Scientist: The target is a bacterial (S)-ureidoglycine aminohydrolase cupin domain-containing protein: MKQLKNVSNIPSSELDDWGAVPEPVSEQISQLRGLIINENPDGSEAGIWECTPGIWTRLVMDAEISTFMSGHALFHPDDGETIDIKAGDTVYFDNNSKGTWEVLETIRKAYLTYKRD

The starting minibinder has 73 residues: QRLRQQLKQLYQFLVYHARQDLGIDVEYLSAADIDAAYENMARIAEESERFSEDPEAQRLYQRARAAYEELQQ

Folding the sequences together gives this model.
Amino acid sequence: MKQLKNVSNIPSSELDDWGAVPEPVSEQISQLRGLIINENPDGSEAGIWECTPGIWTRLVMDAEISTFMSGHALFHPDDGETIDIKAGDTVYFDNNSKGTWEVLETIRKAYLTYKRD
Amino acid sequence: QRLRQQLKQLYQFLVYHARQDLGIDVEYLSAADIDAAYENMARIAEESERFSEDPEAQRLYQRARAAYEELQQ
Repeated sequence: MKQLKNVSNIPSSELDDWGAVPEPVSEQISQLRGLIINENPDGSEAGIWECTPGIWTRLVMDAEISTFMSGHALFHPDDGETIDIKAGDTVYFDNNSKGTWEVLETIRKAYLTYKRD
Repeated sequence: QRLRQQLKQLYQFLVYHARQDLGIDVEYLSAADIDAAYENMARIAEESERFSEDPEAQRLYQRARAAYEELQQ
């Protein structure tokens, strides 16, 4: 069955509760909500993701291209320059990446993650 | 969905740590197949003394094991 759907303005209450971030750094613990739109056996995944304020370690083996729809955050890669992220920004995260999220205002993104060798 | 997301994240942390911090030659399998991902984690934990002796690796694996066992209930 094909799914054709505008997902631009899904209310937070319609996103699934994904729980607290796995490796929080700050006392304020970011909470994740999301909706997986498409998930394939090869590991690629497209969806909507929302993260509340807090500081936490991001570590993702897959590559990711994301467009942020709202909020404000800084992403501090372990190796590289800090990325200041606001609504309208599109950010690429290379595979095998580690860094630190500093979420200032709840961010929401549309993302695609996929395996790169 | 909460447990599945936790397991996917823990798997990625574990593989990264094994490769980058412990120098173990580990293949990264797709996180979308959580049963395969968990079996891969379990194999690494059983077969590698470097992994089994590392406190951080053990912490990550035990969290993943707990999440997987709960998901299977």

Where does it sit?

Colleague: Its first helix lies across the target's Trp18, Pro22, Leu59 and Met61, a hydrophobic surface bordered by acidic residues. A binder loop reaches target Gly43 and Asp62, and helix 4 meets target Glu23. All structures and outcomes here are computed, not measured in an assay.

Scientist: Is binding diminished in the R2K, Q5M, S30N mutant?

Colleague: No, it is predicted to be enhanced. In helix 1, Lys2 keeps the salt bridge to target Asp17 and adds packing against target Trp18, which Met5 touches as glutamine did. In the loop, Asn30 moves a hydrogen bond from the target's Gly43 backbone to its Pro41 backbone. The changes share the credit, and this becomes the parent sequence.

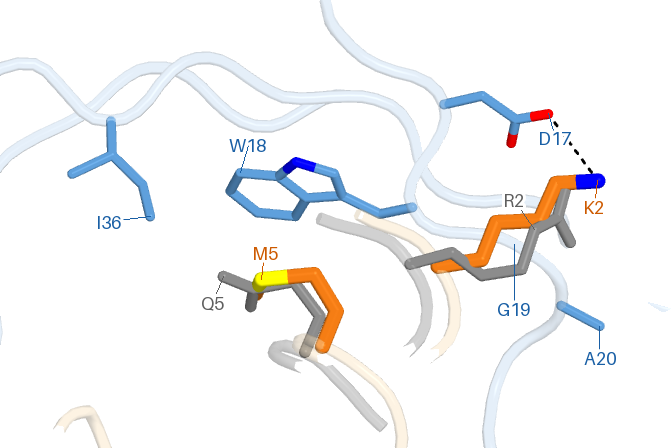
R2K and Q5M beside target Asp17 and Trp18, with old side chains gray, new ones orange and target residues blue. Dashes in these pictures mark polar contacts in a single prediction; the text goes by what most predictions agree on, which may be fewer bonds.

Scientist: What happens to binding with M5L and Y16V?

Colleague: Predicted binding deteriorates sharply, and no reliable pose emerges. In helix 1, Met5 lay against target Trp18, and Tyr16 against target Leu59, Met61 and Lys98. Valine may be too short to replace that ring.

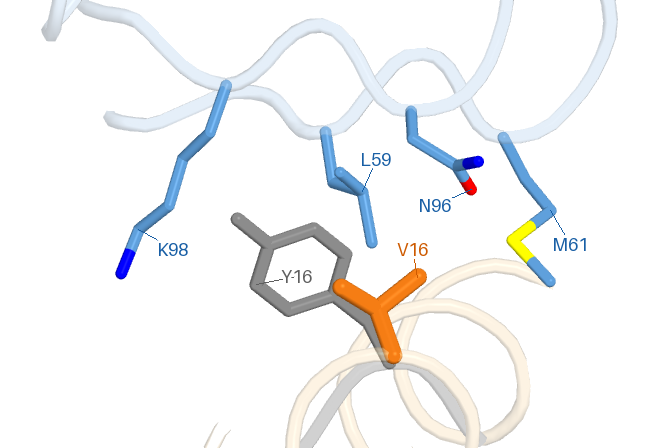
Y16V beside target Leu59, Met61 and Lys98.

Scientist: What happens to affinity with Q12H, R19F and L60V?

Colleague: Predicted affinity falls steeply, with the binder's placement uncertain. Gln12 hydrogen-bonded to the backbone of target Met61, Arg19 rested against that methionine, and Leu60 grazed target Glu23. Bulky rings may fit poorly around the methionine.

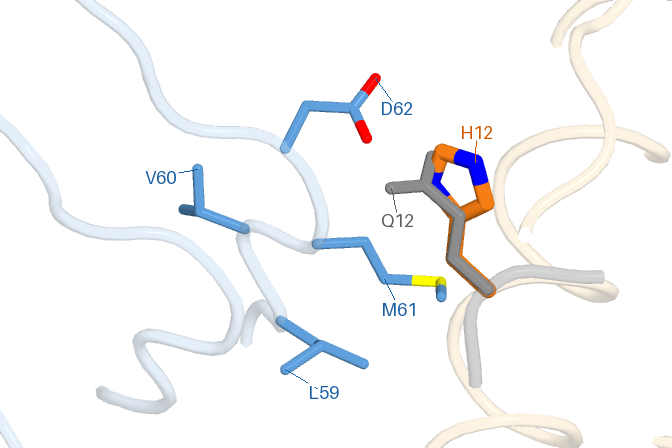
Q12H beside target Val60, Met61 and Asp62.

Scientist: Do M5K and E56R diminish binding?

Colleague: No, modelled binding is enhanced. Lys5 still lies against target Trp18 and adds a salt bridge to target Glu45. In helix 4, Arg56 replaces an unengaged glutamate and pairs with target Glu23, though it approaches the target's positive Lys98. Positive charge seems to suit this acidic border, and both changes join the parent sequence.

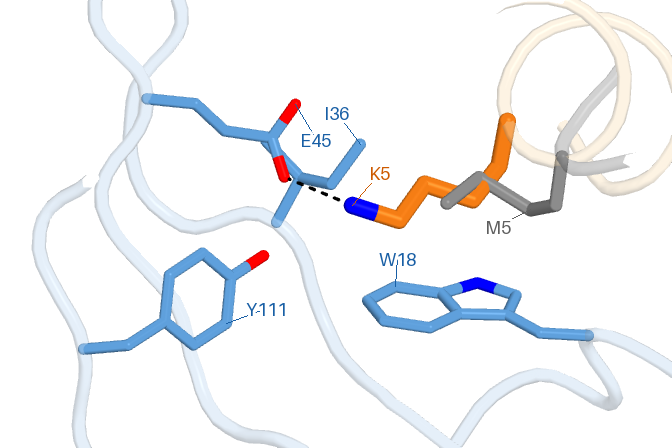
M5K beside target Trp18 and Glu45.

Scientist: How does binding respond to Q9M and Q20N?

Colleague: It is predicted to improve. Both helix 1 glutamines only brushed the target. Now Met9 offers a hydrophobic partner to target Leu32, and Asn20 hydrogen-bonds to target Asn96. Either could explain the gain, and both are carried forward.

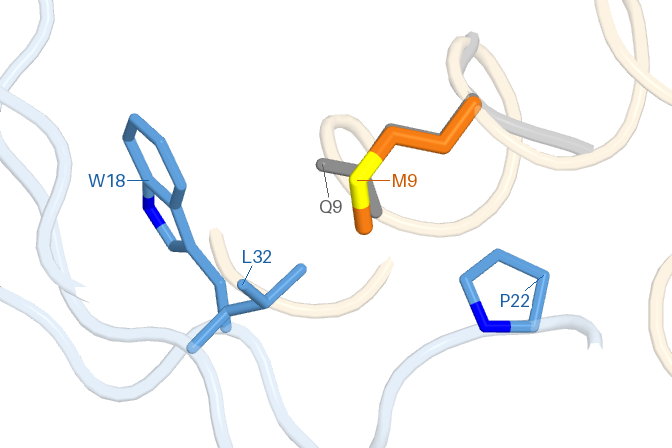
Q9M beside target Trp18, Pro22 and Leu32.

Scientist: What happens to affinity with Q12D, D21E and Y28K?

Colleague: Computed affinity falls sharply, without a dependable pose. Gln12 bonded to the target's Met61 and Asp62 backbone, Asp21 paired with target Lys98, and the binder loop's Tyr28 lay against target Met61, Asp62 and Lys115. Disturbing these together may undo the fit.

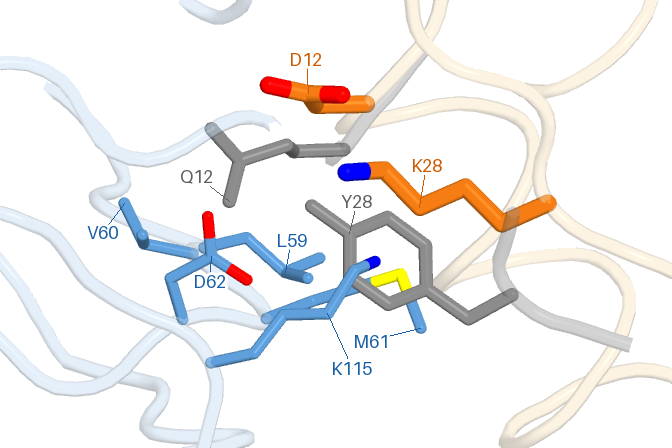
Y28K and Q12D beside target Met61, Asp62 and Lys115.

Scientist: Is binding diminished by F13I and N30S?

Colleague: Yes, greatly, in the prediction. Phe13 in helix 1 spanned target Pro22, Glu23, Trp56, Arg58 and Leu59, whereas isoleucine reaches only Pro22 and Glu23. Ser30 loses the bond to target Pro41, and binder Gln12 loses its bonds to the target backbone.

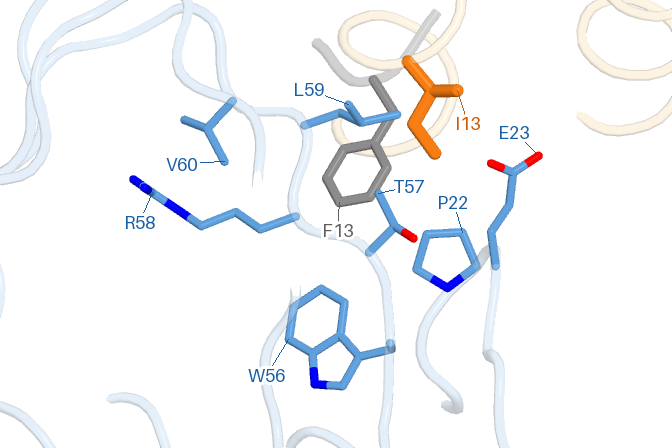
F13I beside target Pro22, Trp56 and Leu59.

Scientist: What happens to binding with Q12D and F13I?

Colleague: It is expected to deteriorate. Asp12 keeps the bond to target Met61 but loses target Asp62, perhaps through charge repulsion, and binder Tyr28 loses that partner too. The smaller Ile13 misses target Trp56 and Arg58.

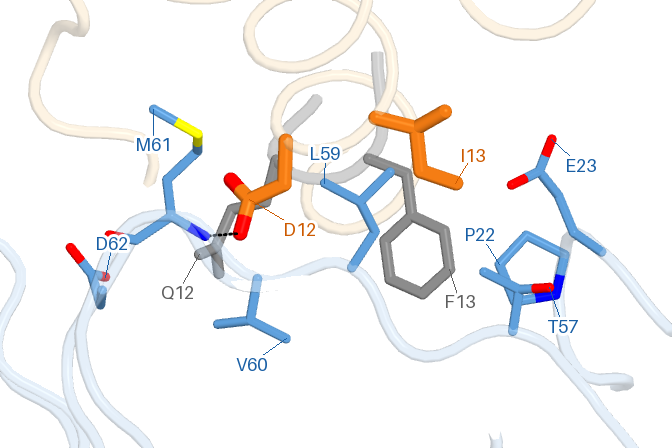
F13I and Q12D beside target Pro22, Leu59 and Asp62.

Scientist: And affinity with N30S and Q62E?

Colleague: Predicted affinity falls steeply. Ser30 gives up the hydrogen bond to target Pro41, while binder position 62, in helix 4, has no stable contact before or after. That points toward serine's shorter reach, though the added negative charge could contribute.

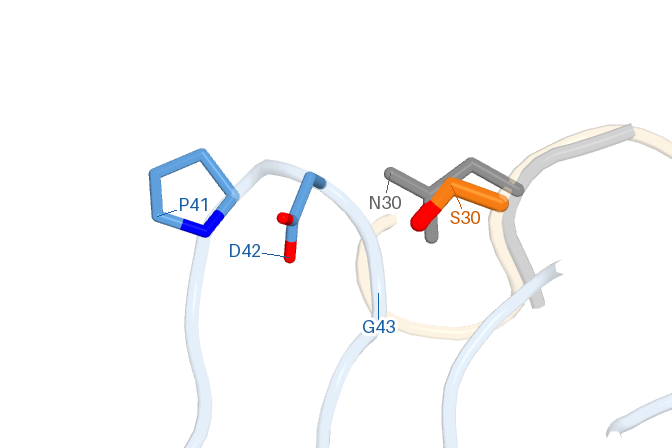
N30S beside target Pro41, Asp42 and Gly43.

Scientist: Do F13I, E53Q and A64F diminish binding?

Colleague: No, predicted binding is about the same, and the parent sequence stays. Ile13 again misses target Trp56 and Arg58, while positions 53 and 64, in binder helices 3 and 4, make no lasting contact either way. The contacts don't explain why the lost packing is tolerated.

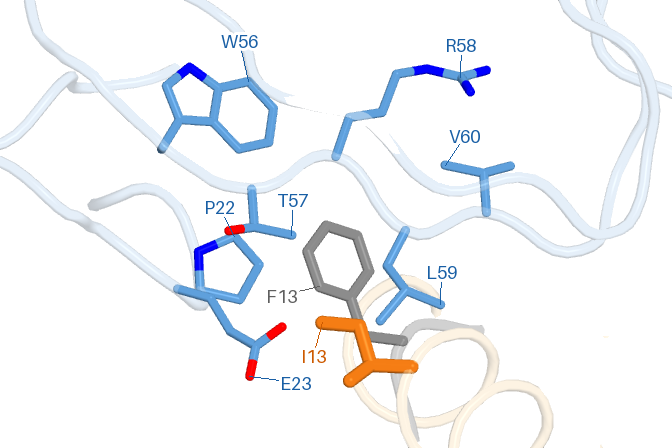
F13I beside target Trp56, Arg58 and Leu59.

Scientist: What happens to binding when the binder carries M9I, L10M and N30L?

Colleague: Modelled binding deteriorates badly. Ile9 shifts from the target's Leu32 to its Pro22, which Met10 touches as leucine did. Leu30 rests on target Asp42, but its side chain cannot hydrogen-bond to target Pro41, plausibly a poor trade on a polar loop.

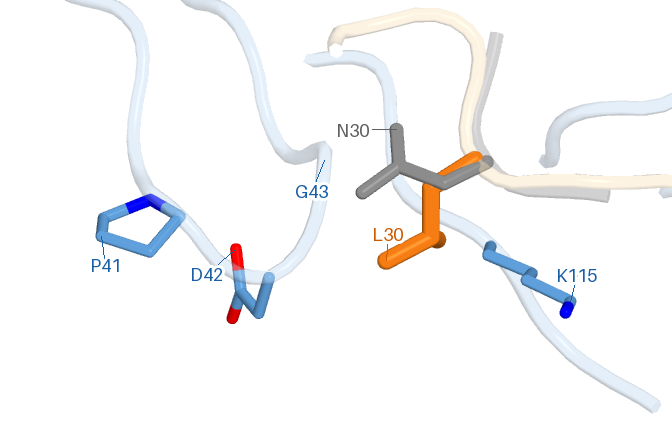
N30L beside target Pro41 and Asp42.

Scientist: What do F13I and E27P do to affinity?

Colleague: It falls in the prediction. Ile13 loses the packing against target Trp56 and Arg58 and the backbone bond to target Leu59. Binder position 27 has no persistent contact, though proline might constrain its loop.

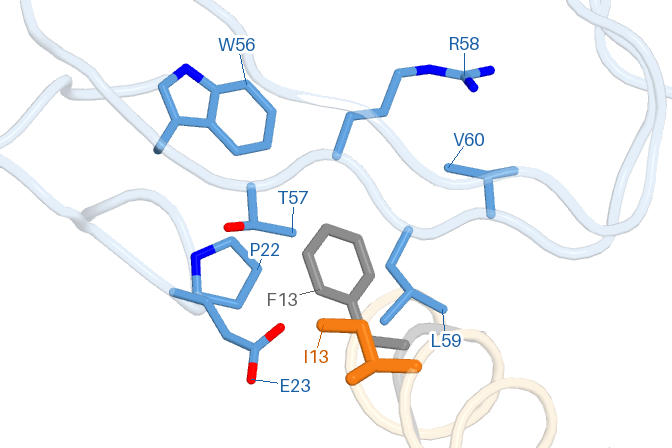
F13I beside target Pro22, Glu23 and Leu59.

Scientist: Is binding diminished in the F13M, N30L mutant?

Colleague: Yes, the predicted loss is large. Methionine also fails to reach target Trp56 and Arg58 as the ring did. Leu30 exchanges the bond to target Pro41 for packing against target Asp42 and Lys115, charged partners that probably suit it poorly.

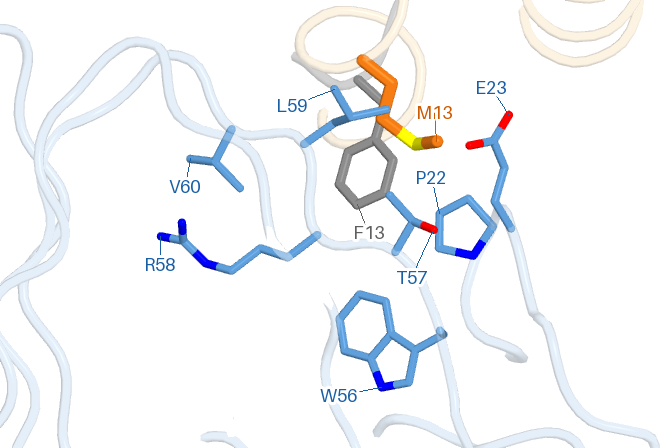
F13M beside target Pro22, Trp56 and Arg58.

Scientist: How does binding fare with Q12D and N30S?

Colleague: It is predicted to deteriorate sharply. Asp12 touches target Met61 without glutamine's hydrogen bonds, and Ser30 bonds to the target's Gly43 instead of Pro41. Binder Phe13 also loses some packing, so the disturbance seems to spread.

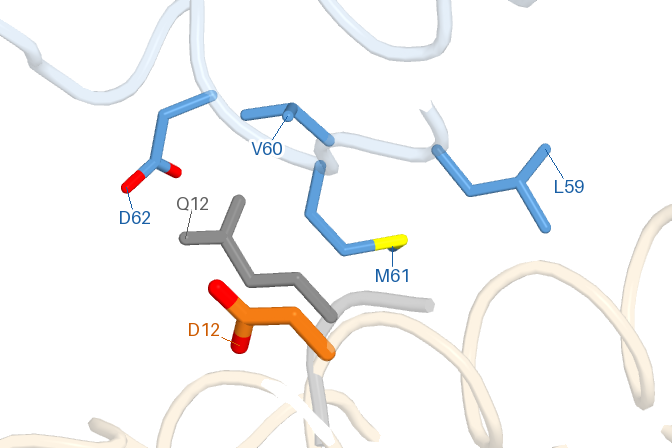
Q12D beside target Met61 and Asp62.

Scientist: What happens to affinity when Q12D, R19Q and A32T are introduced?

Colleague: Computed affinity drops a long way. Asp12 loses target Asp62, and Gln19 only skims target Met61, where arginine packed. Thr32 in the loop now presses against target Glu39, while binder Lys8 loses its salt bridges to target Glu39 and Glu45, possibly through crowding.

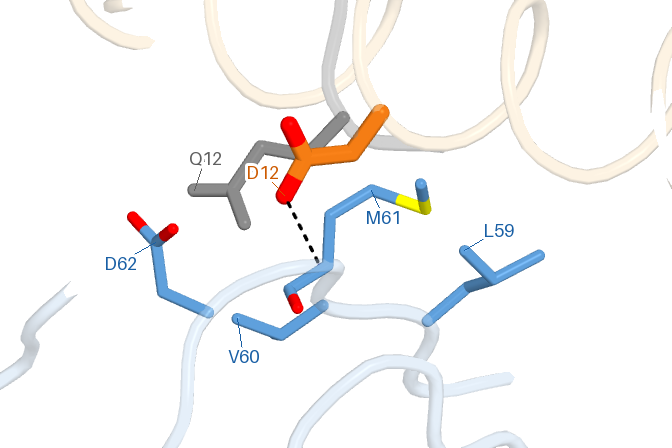
Q12D beside target Val60, Met61 and Asp62.

Scientist: Do Q12D, D21N and R59E diminish binding?

Colleague: Yes, severely, as modelled. Asp12 again loses target Asp62, and neutral Asn21 forfeits the salt bridge to target Lys98. In helix 4, Glu59 gives up arginine's pairing with target Glu23 and may repel it.

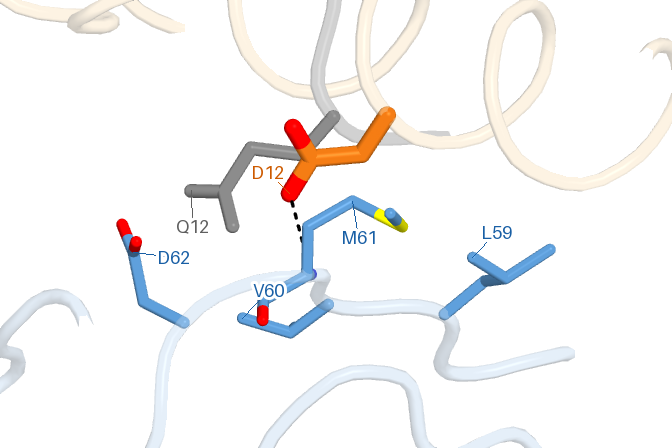
Q12D beside target Leu59, Val60 and Met61.

Scientist: What happens to binding with R4H and K5W?

Colleague: Predicted binding deteriorates greatly. Trp5 spreads over target Trp18, Leu32, Ile36 and Trp49, but the salt bridges from Arg4 to target Glu39 and from Lys5 to target Glu45 both become hydrogen bonds. Charge appears to matter more here than extra packing.

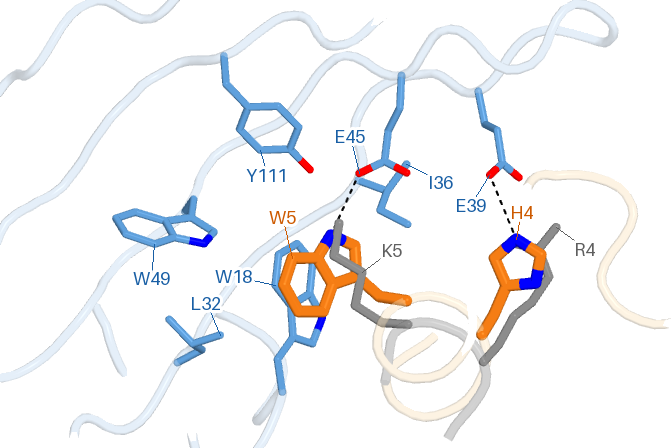
K5W and R4H beside target Trp18, Glu39 and Glu45.

Scientist: And affinity with N30S and R59E?

Colleague: Expected affinity falls sharply. The hydrogen bond to target Pro41 and Arg59's salt bridge to target Glu23 both disappear. The binder shifts, and its Gln12 and Phe13 lose contacts, suggesting that the outer anchors steady helix 1.

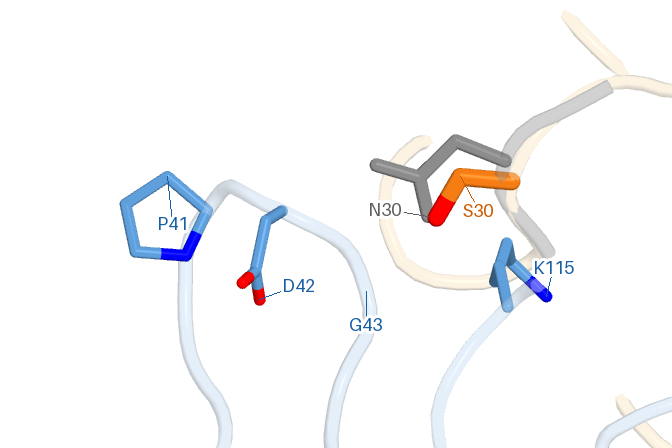
N30S beside target Pro41, Gly43 and Lys115.

Scientist: Is binding diminished by K5R, F13I and N30S?

Colleague: Yes, predicted binding is diminished. Arg5 preserves lysine's contacts with target Trp18 and Glu45. However, Ile13 keeps only target Pro22 and Leu59, and Ser30 loses the bond to target Pro41, making those changes the likelier causes.

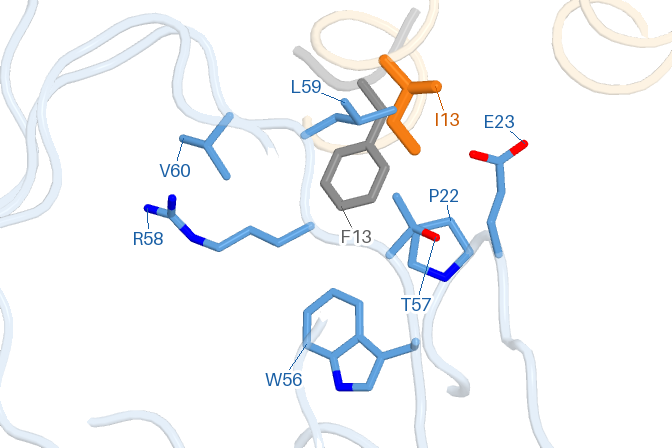
F13I beside target Pro22, Arg58 and Leu59.

Scientist: Which design is best overall?

Colleague: The parent sequence carrying R2K, Q5K, Q9M, Q20N, S30N and E56R, whose predicted interface is confident and far better than the starting one: QKLRKQLKMLYQFLVYHARNDLGIDVEYLNAADIDAAYENMARIAEESERFSEDPRAQRLYQRARAAYEELQQ

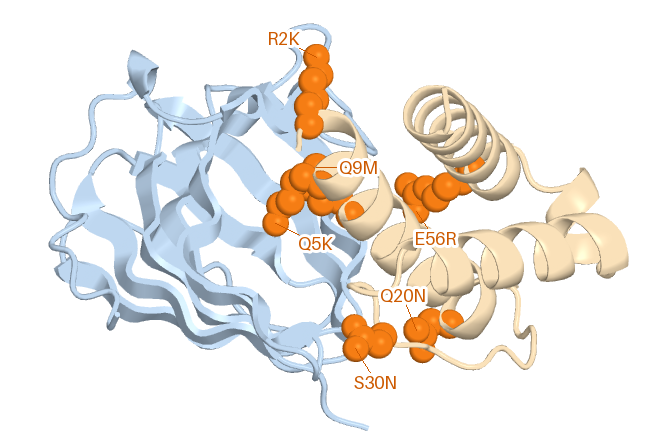
The final complex, with the target pale blue, the binder pale orange and side chains that differ from the start as orange spheres.

Scientist: What does this target want from a binder?

Colleague: The predictions favor positive side chains facing its acidic border: binder Lys2 at target Asp17, binder Arg4, Lys5 and Lys8 around target Glu39 and Glu45, and binder Arg56 and Arg59 at target Glu23. In the middle, they favor hydrophobic packing from the binder's Met9, Phe13, Tyr16 and Tyr28, although isoleucine at 13 is tolerated in one combination. Neutral amides supply hydrogen bonds, from binder Gln12 and Asn30 to the target backbone and from binder Asn20 to target Asn96.

They disfavor acids at binder positions 12 and 59, serine or leucine at 30, and trading the charges at 4 and 5 for rings. Every mutant combines changes, so each of these preferences remains an inference.